# Side chains at the interface of a minibinder and a transglycosylase

The target is a transglycosylase SLT domain-containing protein from unclassified Caudoviricetes.

Target sequence: MFILLESSMPGNHKISSHIPKGLTEWEIFTLALIDVESEYQDSIVNKKTGARGVLQIMPIYVKECNRLQNQKVYSFEDAYNPVKSVEMLNIINPEKDIELTIKRHNPRAGKWYRKRILDKMDKIKKLEEKRRIL

Starting minibinder sequence: KRRYTEEEIEEIVQRHKSAAGKLVEALLRTSDDDDSEARAPDIFAVVMEYQADPEFDDDDEEFRELFLERAR

Modelled complex:
């Protein structure tokens, strides 16, 4: 068991080379967003909208990614691929600004969408913290 | 109280391991960090533990423990 003590300035110098690095806040957000969108199911399709995969990618999302890349890098089939989906998420959201990304990903959603994501982030943060100490 | 067979537990474990592995790959391949491979086991463990919580309630603790043991 490793104890990670990355704390305030004075007197908290700890084991550095063997401390496992955890998830970044953006990665925790990404997992929480995937959970809200698809419950981690890479083959799921919203029958009403046609949204696909772990992040429920829409065709317009793919088009925007390709526009930003100045070439056709992605196809709508790539929405089923979790690696490609997260690549597209990062292309659309290069700032890695969680609040802005929530609004971009579902602009029509009410406050419940944001709350669900943040609650799941909190749960993942607590699990990661528990594992790093234990 | 639900009872699980060994085969049912293994099927649940494999389903979640497959999903978790894909998520780990997605996070690591899109990471700006050069230590991504070293983080894989810890990310996988967190994802598996997160998935176990809704899968098993408090009455199923022995199966949750078996799930987590087999997930390693």

All structures and binding effects described here come from computation, not measurement.

## The binder's two contact helices

Problem: Could you help me understand the effect of p.Ala19Met on how well the binder recognises the target?

Solution: Predicted recognition improves. In binder helix 1, Ala19 only grazes target Tyr40, whereas methionine lies against target Tyr40, Asp42 and Pro82. Its long, flexible, nonpolar side chain probably fills space that alanine leaves open, although contacts also shift elsewhere. This mutant becomes the template, the best design so far, on which further replacements are made.

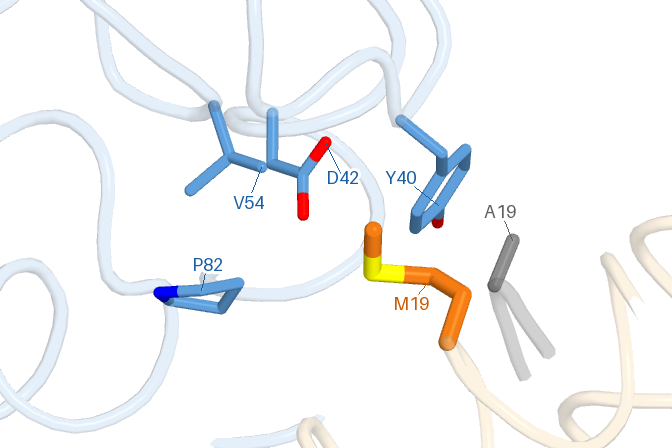
The p.Ala19Met site, with the old side chain in gray, the new one in orange, and target Tyr40, Asp42, Val54 and Pro82 in blue. Throughout, dashed lines are the polar contacts of just the one model drawn; the description keeps to bonds found in a majority of the models.

Problem: If we make p.Ala26Ser, do we lose predicted affinity?

Solution: Yes, predicted affinity falls. Ala26, in binder helix 1, sits against target Val83 and Val86, and serine keeps only Val86. A hydroxyl is probably ill suited to these valines, whose side chains offer no hydrogen bond. The template keeps Ala26.

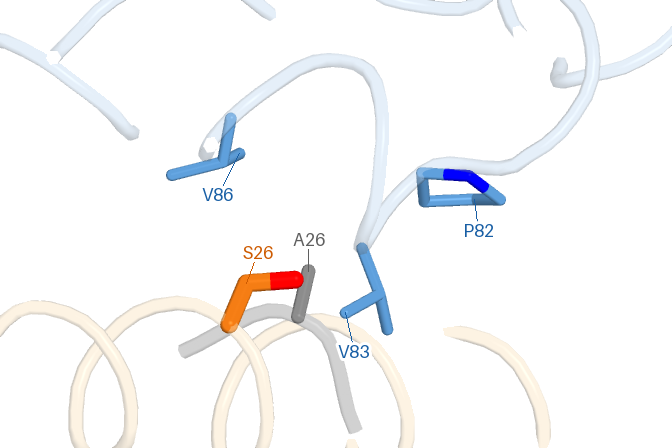
Replacement p.Ala26Ser beside target Pro82, Val83 and Val86.

Problem: Rate p.Pro54Asn as positive, negative, or null for modelled affinity.

Solution: Positive in the model, most likely. Pro54, in binder helix 2, has no lasting contact with the target, while asparagine hydrogen-bonds to target Lys123. Binder Gln51 also settles against target Tyr40, and binder Asp53 loses its salt bridge to Lys123. The gain could reflect the new bond or the removal of proline, which fits poorly within helices. This mutant becomes the template, carrying Met19 and Asn54.

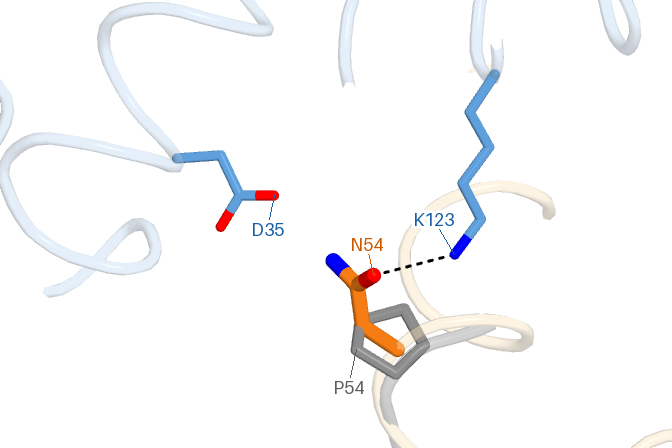
Replacement p.Pro54Asn with target Asp35 and Lys123.

Problem: What would you expect p.Arg39His to do to the strength of binding, if anything?

Solution: It is expected to weaken it. Arg39, in binder helix 2, rests on target Lys21, hydrogen-bonds to the backbone of target Gly22 and forms a salt bridge with target Glu27. Histidine hydrogen-bonds to Gly22 and Glu27 but gives up the salt bridge and the Lys21 contact, probably because it is shorter and mostly uncharged. Arg39 stays.

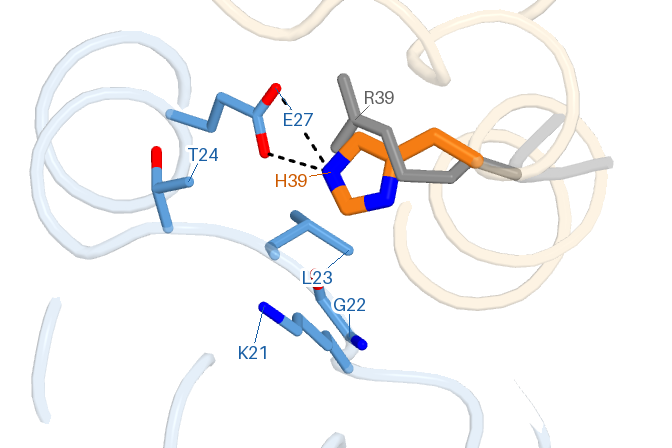
Replacement p.Arg39His near target Lys21, Gly22 and Glu27.

Problem: Identify the impact of p.Ala26Val on computed binding strength.

Solution: Computed binding strength decreases. Valine adds target Pro82 to alanine's contacts with Val83 and Val86, but its neighbours pay: binder Lys22 leaves Pro82, binder Leu27 leaves target Thr30, and binder Arg29 loses a salt bridge to target Glu87. Together with the serine mutant, this suggests a tight site that suits a small, nonpolar, helix-favoring residue. Ala26 stays.

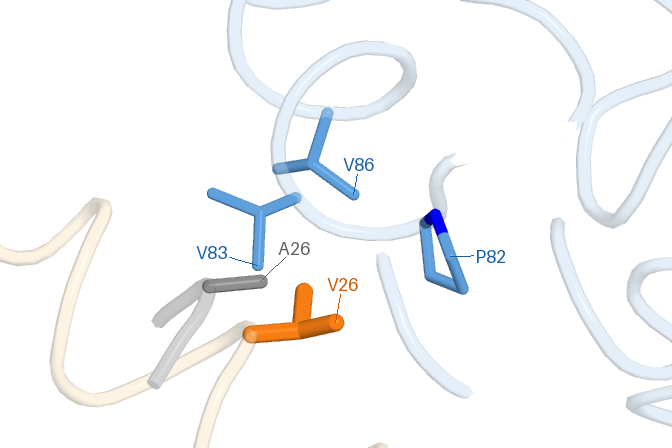
Replacement p.Ala26Val beside target Pro82, Val83 and Val86.

## Along helix 2 and the start of helix 1

Problem: How does p.Ala45Asp affect the binder's recognition of the target?

Solution: Predicted recognition looks essentially the same. Ala45, in binder helix 2, hardly reaches target Arg131, while aspartate lies against it and forms a salt bridge. Binder Met19 also picks up target Val54. The new ion pair may only repay the cost of taking water away from its charges. The template is unchanged.

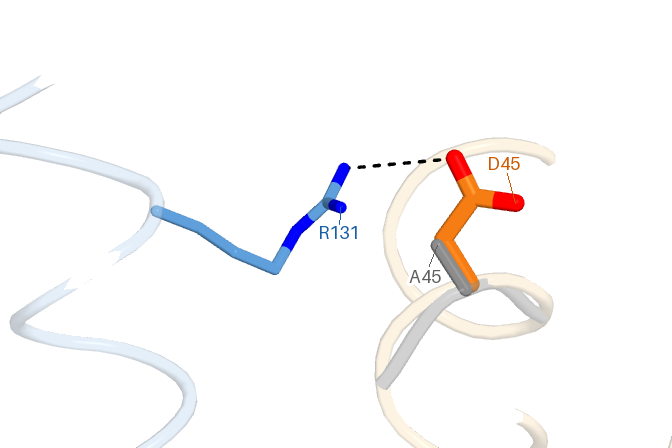
Replacement p.Ala45Asp with target Arg131.

Problem: If we make p.Glu10Ala, does computed affinity drop?

Solution: No, computed affinity is kept. Neither glutamate nor alanine makes a persistent target contact from this early part of binder helix 1, which probably explains why the charge is dispensable. The template retains Glu10.

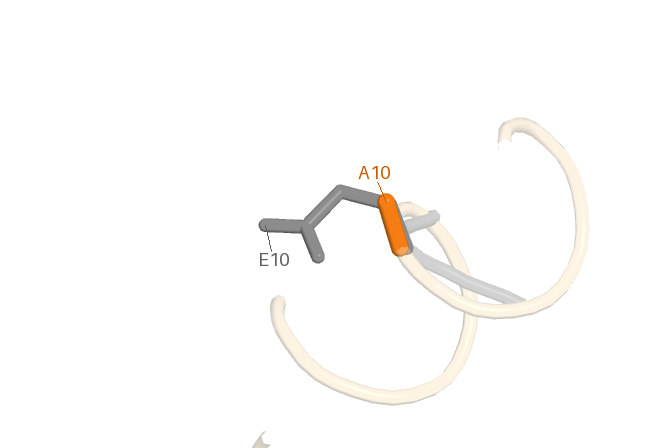
Replacement p.Glu10Ala, with no target residue near enough to draw.

Problem: Rate p.Glu49Thr as positive, negative, or null for predicted affinity.

Solution: Most likely null, by prediction. Glutamate and threonine both lean on target Leu127 from binder helix 2, so this contact seems to need neither a long side chain nor a negative charge. Glu49 stays.

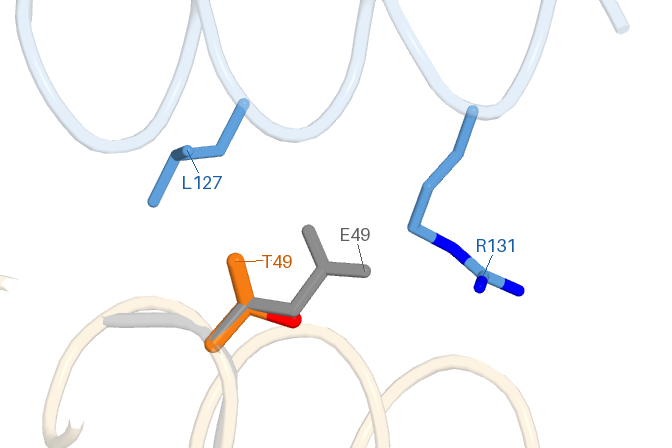
Replacement p.Glu49Thr near target Leu127 and Arg131.

Problem: Kindly say what you would expect p.Tyr50Asp to do to the strength of binding, if anything.

Solution: It is expected to weaken it greatly. Tyr50, in binder helix 2, hydrogen-bonds to target Asp35 and nestles among that residue and target Tyr40, Lys123, Ile124 and Leu127. The mutant cannot be placed reliably on the target, so its contacts are unknown. Plausibly, losing the ring empties a largely nonpolar site, while the new charge repels Asp35. The template keeps Tyr50.

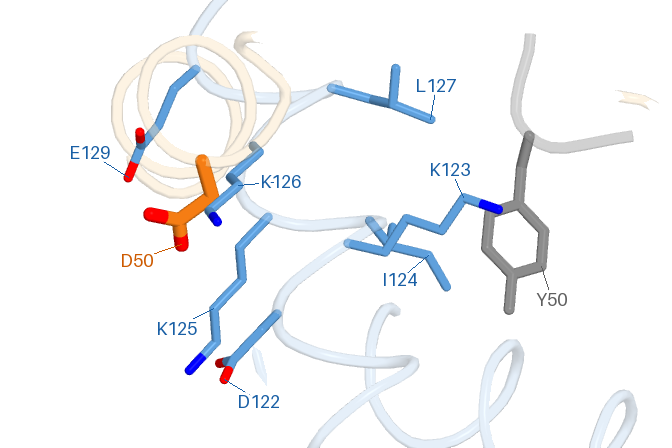
The p.Tyr50Asp mutant laid onto the template's pose, with target residues including Lys123, Ile124 and Leu127.

Problem: Identify the impact of p.Asp53Gln on modelled binding strength.

Solution: Modelled binding strength is essentially unaffected. In binder helix 2, Asp53 touches target Lys123, whereas glutamine touches target Leu127. Binder Asn54 loses its hydrogen bond to Lys123, so either the new contact compensates or that bond matters little. The replacement is not carried forward.

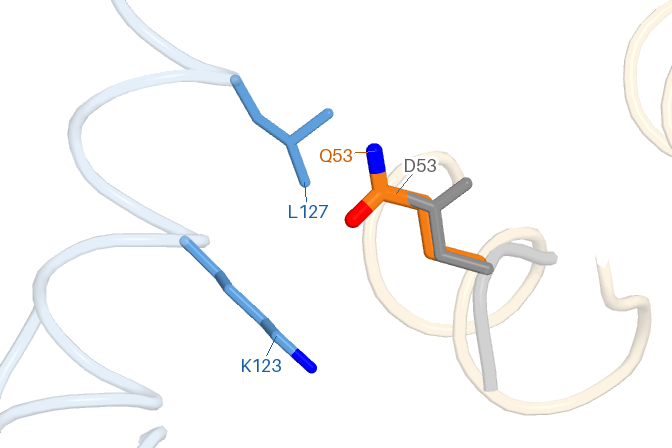
Replacement p.Asp53Gln with target Lys123 and Leu127.

## Helix 1 and the adjoining loop

Problem: Could you explain the effect of p.Lys22Trp on recognition of the target?

Solution: Predicted recognition suffers. Lys22, in binder helix 1, forms a salt bridge with target Asp42 and lies against target Pro82. Tryptophan keeps only the Pro82 contact. The missing bridge need not be the cause, since a bulky, rigid ring system may simply sit badly beside this polar target loop. Lys22 stays.

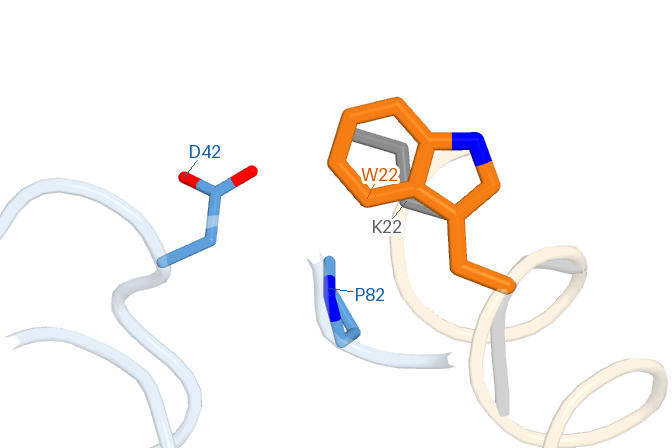
Replacement p.Lys22Trp beside target Asp42 and Pro82.

Problem: If we make p.Met19Arg, do we lose modelled affinity?

Solution: Yes, modelled affinity falls. Arginine keeps methionine's contact with target Tyr40 but not those with Asp42 and Pro82, and a backbone hydrogen bond between binder Thr30 and target Lys96 disappears. Despite its charge, arginine forms no salt bridge with Asp42, suggesting that nonpolar fit matters more here. The template keeps Met19.

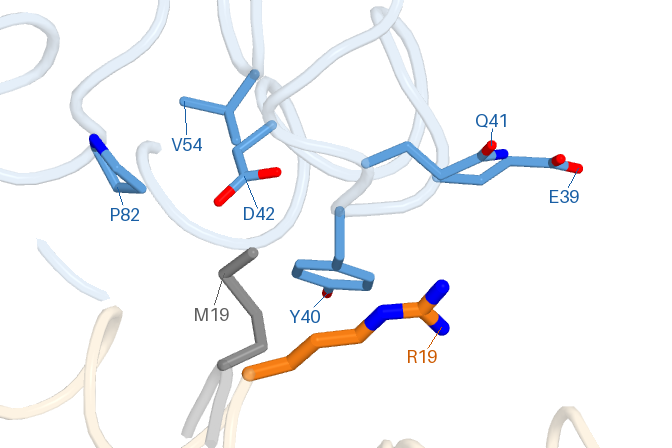
Replacement p.Met19Arg near target Tyr40, Asp42, Val54 and Pro82.

Problem: Rate p.Leu27Lys as positive, negative, or null for computed affinity.

Solution: Strongly negative, as computed. Leu27, in binder helix 1, fits against target Glu27, Thr30 and Leu31. Lysine touches only Glu27. Binder Leu23 also loses target Leu31, and binder Thr30 and Asp32 lose their bonds to target Lys96. Putting a charge into this nonpolar contact probably unsettles the surrounding interface. Leu27 stays.

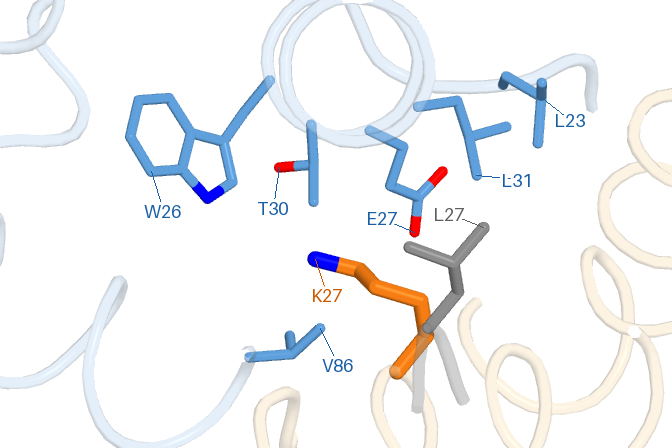
Replacement p.Leu27Lys among target residues including Glu27, Thr30 and Leu31.

Problem: What, if anything, would you expect p.Asp32Glu to do to binding strength?

Solution: Probably nothing, according to the prediction. From the binder's loop, either acid forms a salt bridge with target Lys96, although the mutant loses the backbone hydrogen bond between binder Thr30 and that lysine. The loop presumably has enough give to absorb the extra length. The template retains Asp32.

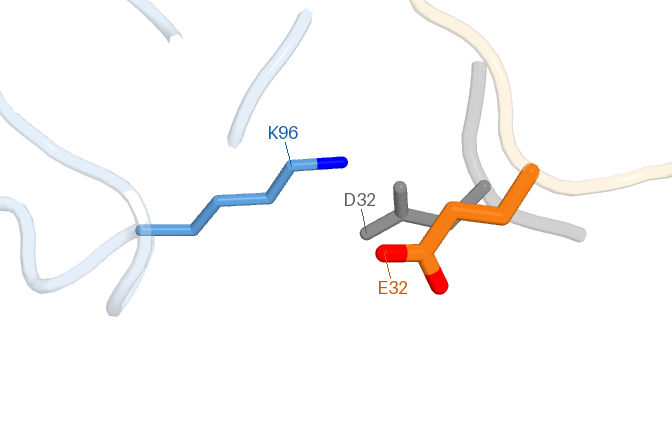
Replacement p.Asp32Glu with target Lys96.

## The target-facing side of helix 2

Problem: Identify the impact of p.Arg39Trp on predicted binding strength.

Solution: Predicted binding strength decreases sharply. Tryptophan lies on target Ile19 and Pro20, abandoning arginine's contacts with target Lys21, Gly22 and Glu27. A new salt bridge from binder Asp33 to Lys21 does not make up the loss. Histidine keeps polar bonds to Gly22 and Glu27 and costs less, which suggests that those bonds matter. Arg39 stays.

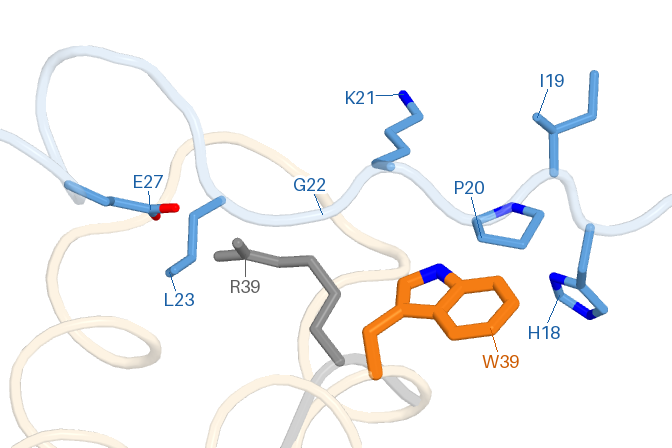
Replacement p.Arg39Trp near target Ile19, Pro20, Lys21, Gly22 and Glu27.

Problem: Help me understand what p.Tyr50His does to recognition of the target.

Solution: Modelled recognition suffers. Histidine still touches target Tyr40, Lys123 and Ile124 and adds a hydrogen bond to Tyr40, but it loses target Asp35 and Leu127. Binder Thr30, Arg39 and Asn54 lose hydrogen bonds, and binder Asp42 approaches the like-charged target Glu128. The smaller ring seems to fill tyrosine's site in part, which would explain a milder loss than with aspartate. Tyr50 stays.

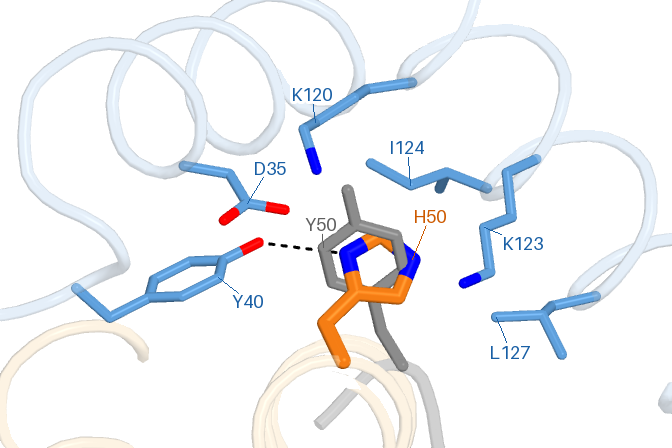
Replacement p.Tyr50His among target Asp35, Tyr40, Lys123, Ile124 and Leu127.

## Helix 1 beside target Asp42 and Pro82

Problem: If we make p.Lys22Arg, do we lose predicted affinity?

Solution: No, predicted affinity is kept. Arginine stays against target Pro82 and exchanges lysine's salt bridge with target Asp42 for a hydrogen bond to target Asn81. This position apparently accepts different polar arrangements. The template is unchanged.

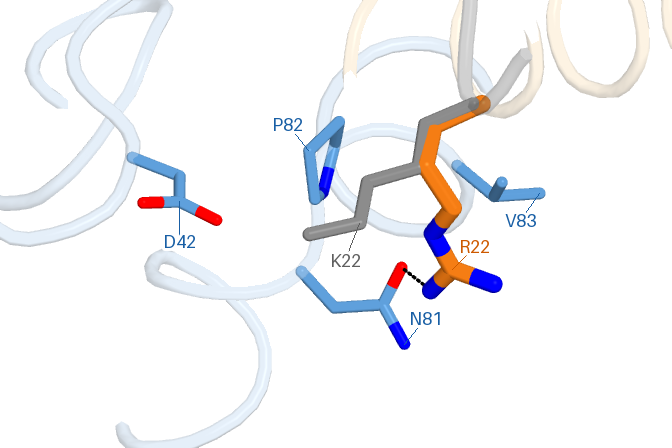
Replacement p.Lys22Arg with target Asp42, Asn81, Pro82 and Val83.

Problem: Rate p.Lys22His as positive, negative, or null for modelled affinity.

Solution: Null in the model, most likely. Histidine touches target Pro82 and loses the bridge to target Asp42 with no new bond in exchange. Tryptophan does the same yet fares worse, so contacts alone do not explain the difference. Its greater size or lower polarity may be responsible. Lys22 stays.

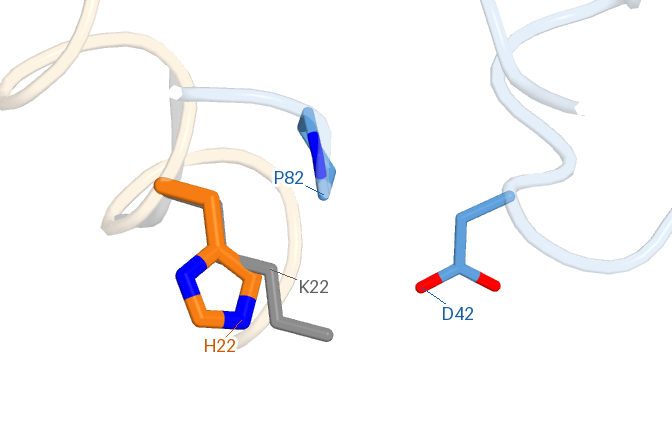
Replacement p.Lys22His beside target Asp42 and Pro82.

Problem: What would you expect p.Met19Gln to do to the strength of binding?

Solution: The prediction is weaker binding. Glutamine, like arginine, holds target Tyr40 but lets go of Asp42 and Pro82. Binder Leu23 gains target Ile34, but binder Arg29 loses its bridge to target Glu87, binder Thr30 loses target Asn90 and Lys96, and binder Arg64 nears the like-charged target Lys130. Because glutamine is about methionine's size, its polarity is the likely drawback. Met19 stays.

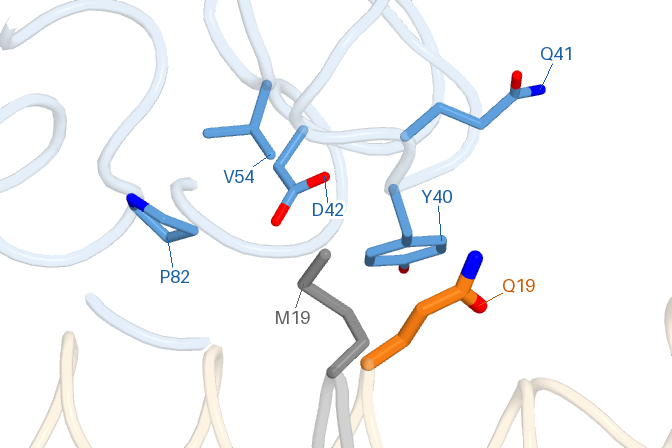
Replacement p.Met19Gln near target Tyr40, Asp42, Val54 and Pro82.

## The whole interface

The best design carries p.Ala19Met and p.Pro54Asn, and is predicted to be far better than the starting minibinder.

Final sequence: KRRYTEEEIEEIVQRHKSMAGKLVEALLRTSDDDDSEARAPDIFAVVMEYQADNEFDDDDEEFRELFLERAR

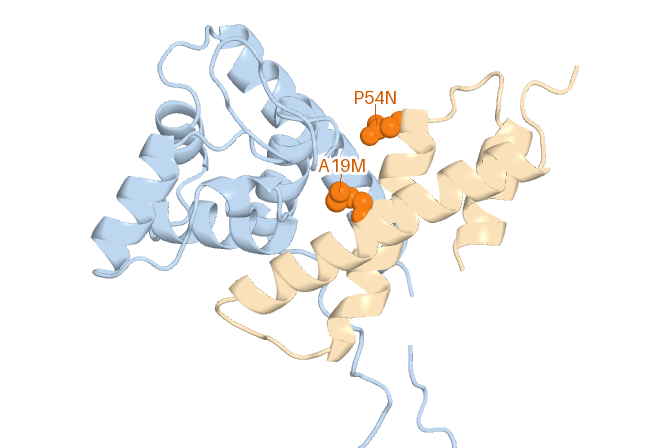
The final complex, with the target in pale blue, the binder in pale orange, and the side chains from p.Ala19Met and p.Pro54Asn as orange spheres.

On binder helix 1, the predictions favor nonpolar side chains matched to the available space: methionine at 19 against target Tyr40 and Pro82, alanine at 26 against target Val83 and Val86, and leucine at 27 against target Thr30 and Leu31. On helix 2, they favor arginine at 39 to reach target Gly22 and Glu27, tyrosine at 50 to span target Asp35 and Leu127, and asparagine over proline at 54. Binder positions 27, 39 and 50 show the largest predicted losses and appear to carry the interface.

Binder positions 10, 32, 45, 49 and 53 tolerate the replacements tried, and position 22 accepts lysine, arginine or histidine. An added salt bridge, as at 45, need not bring a gain. The predictions argue against polar or charged side chains at 19, 26 and 27, extra bulk at 26, tryptophan at 22, and giving up either the arginine at 39 or the tyrosine at 50.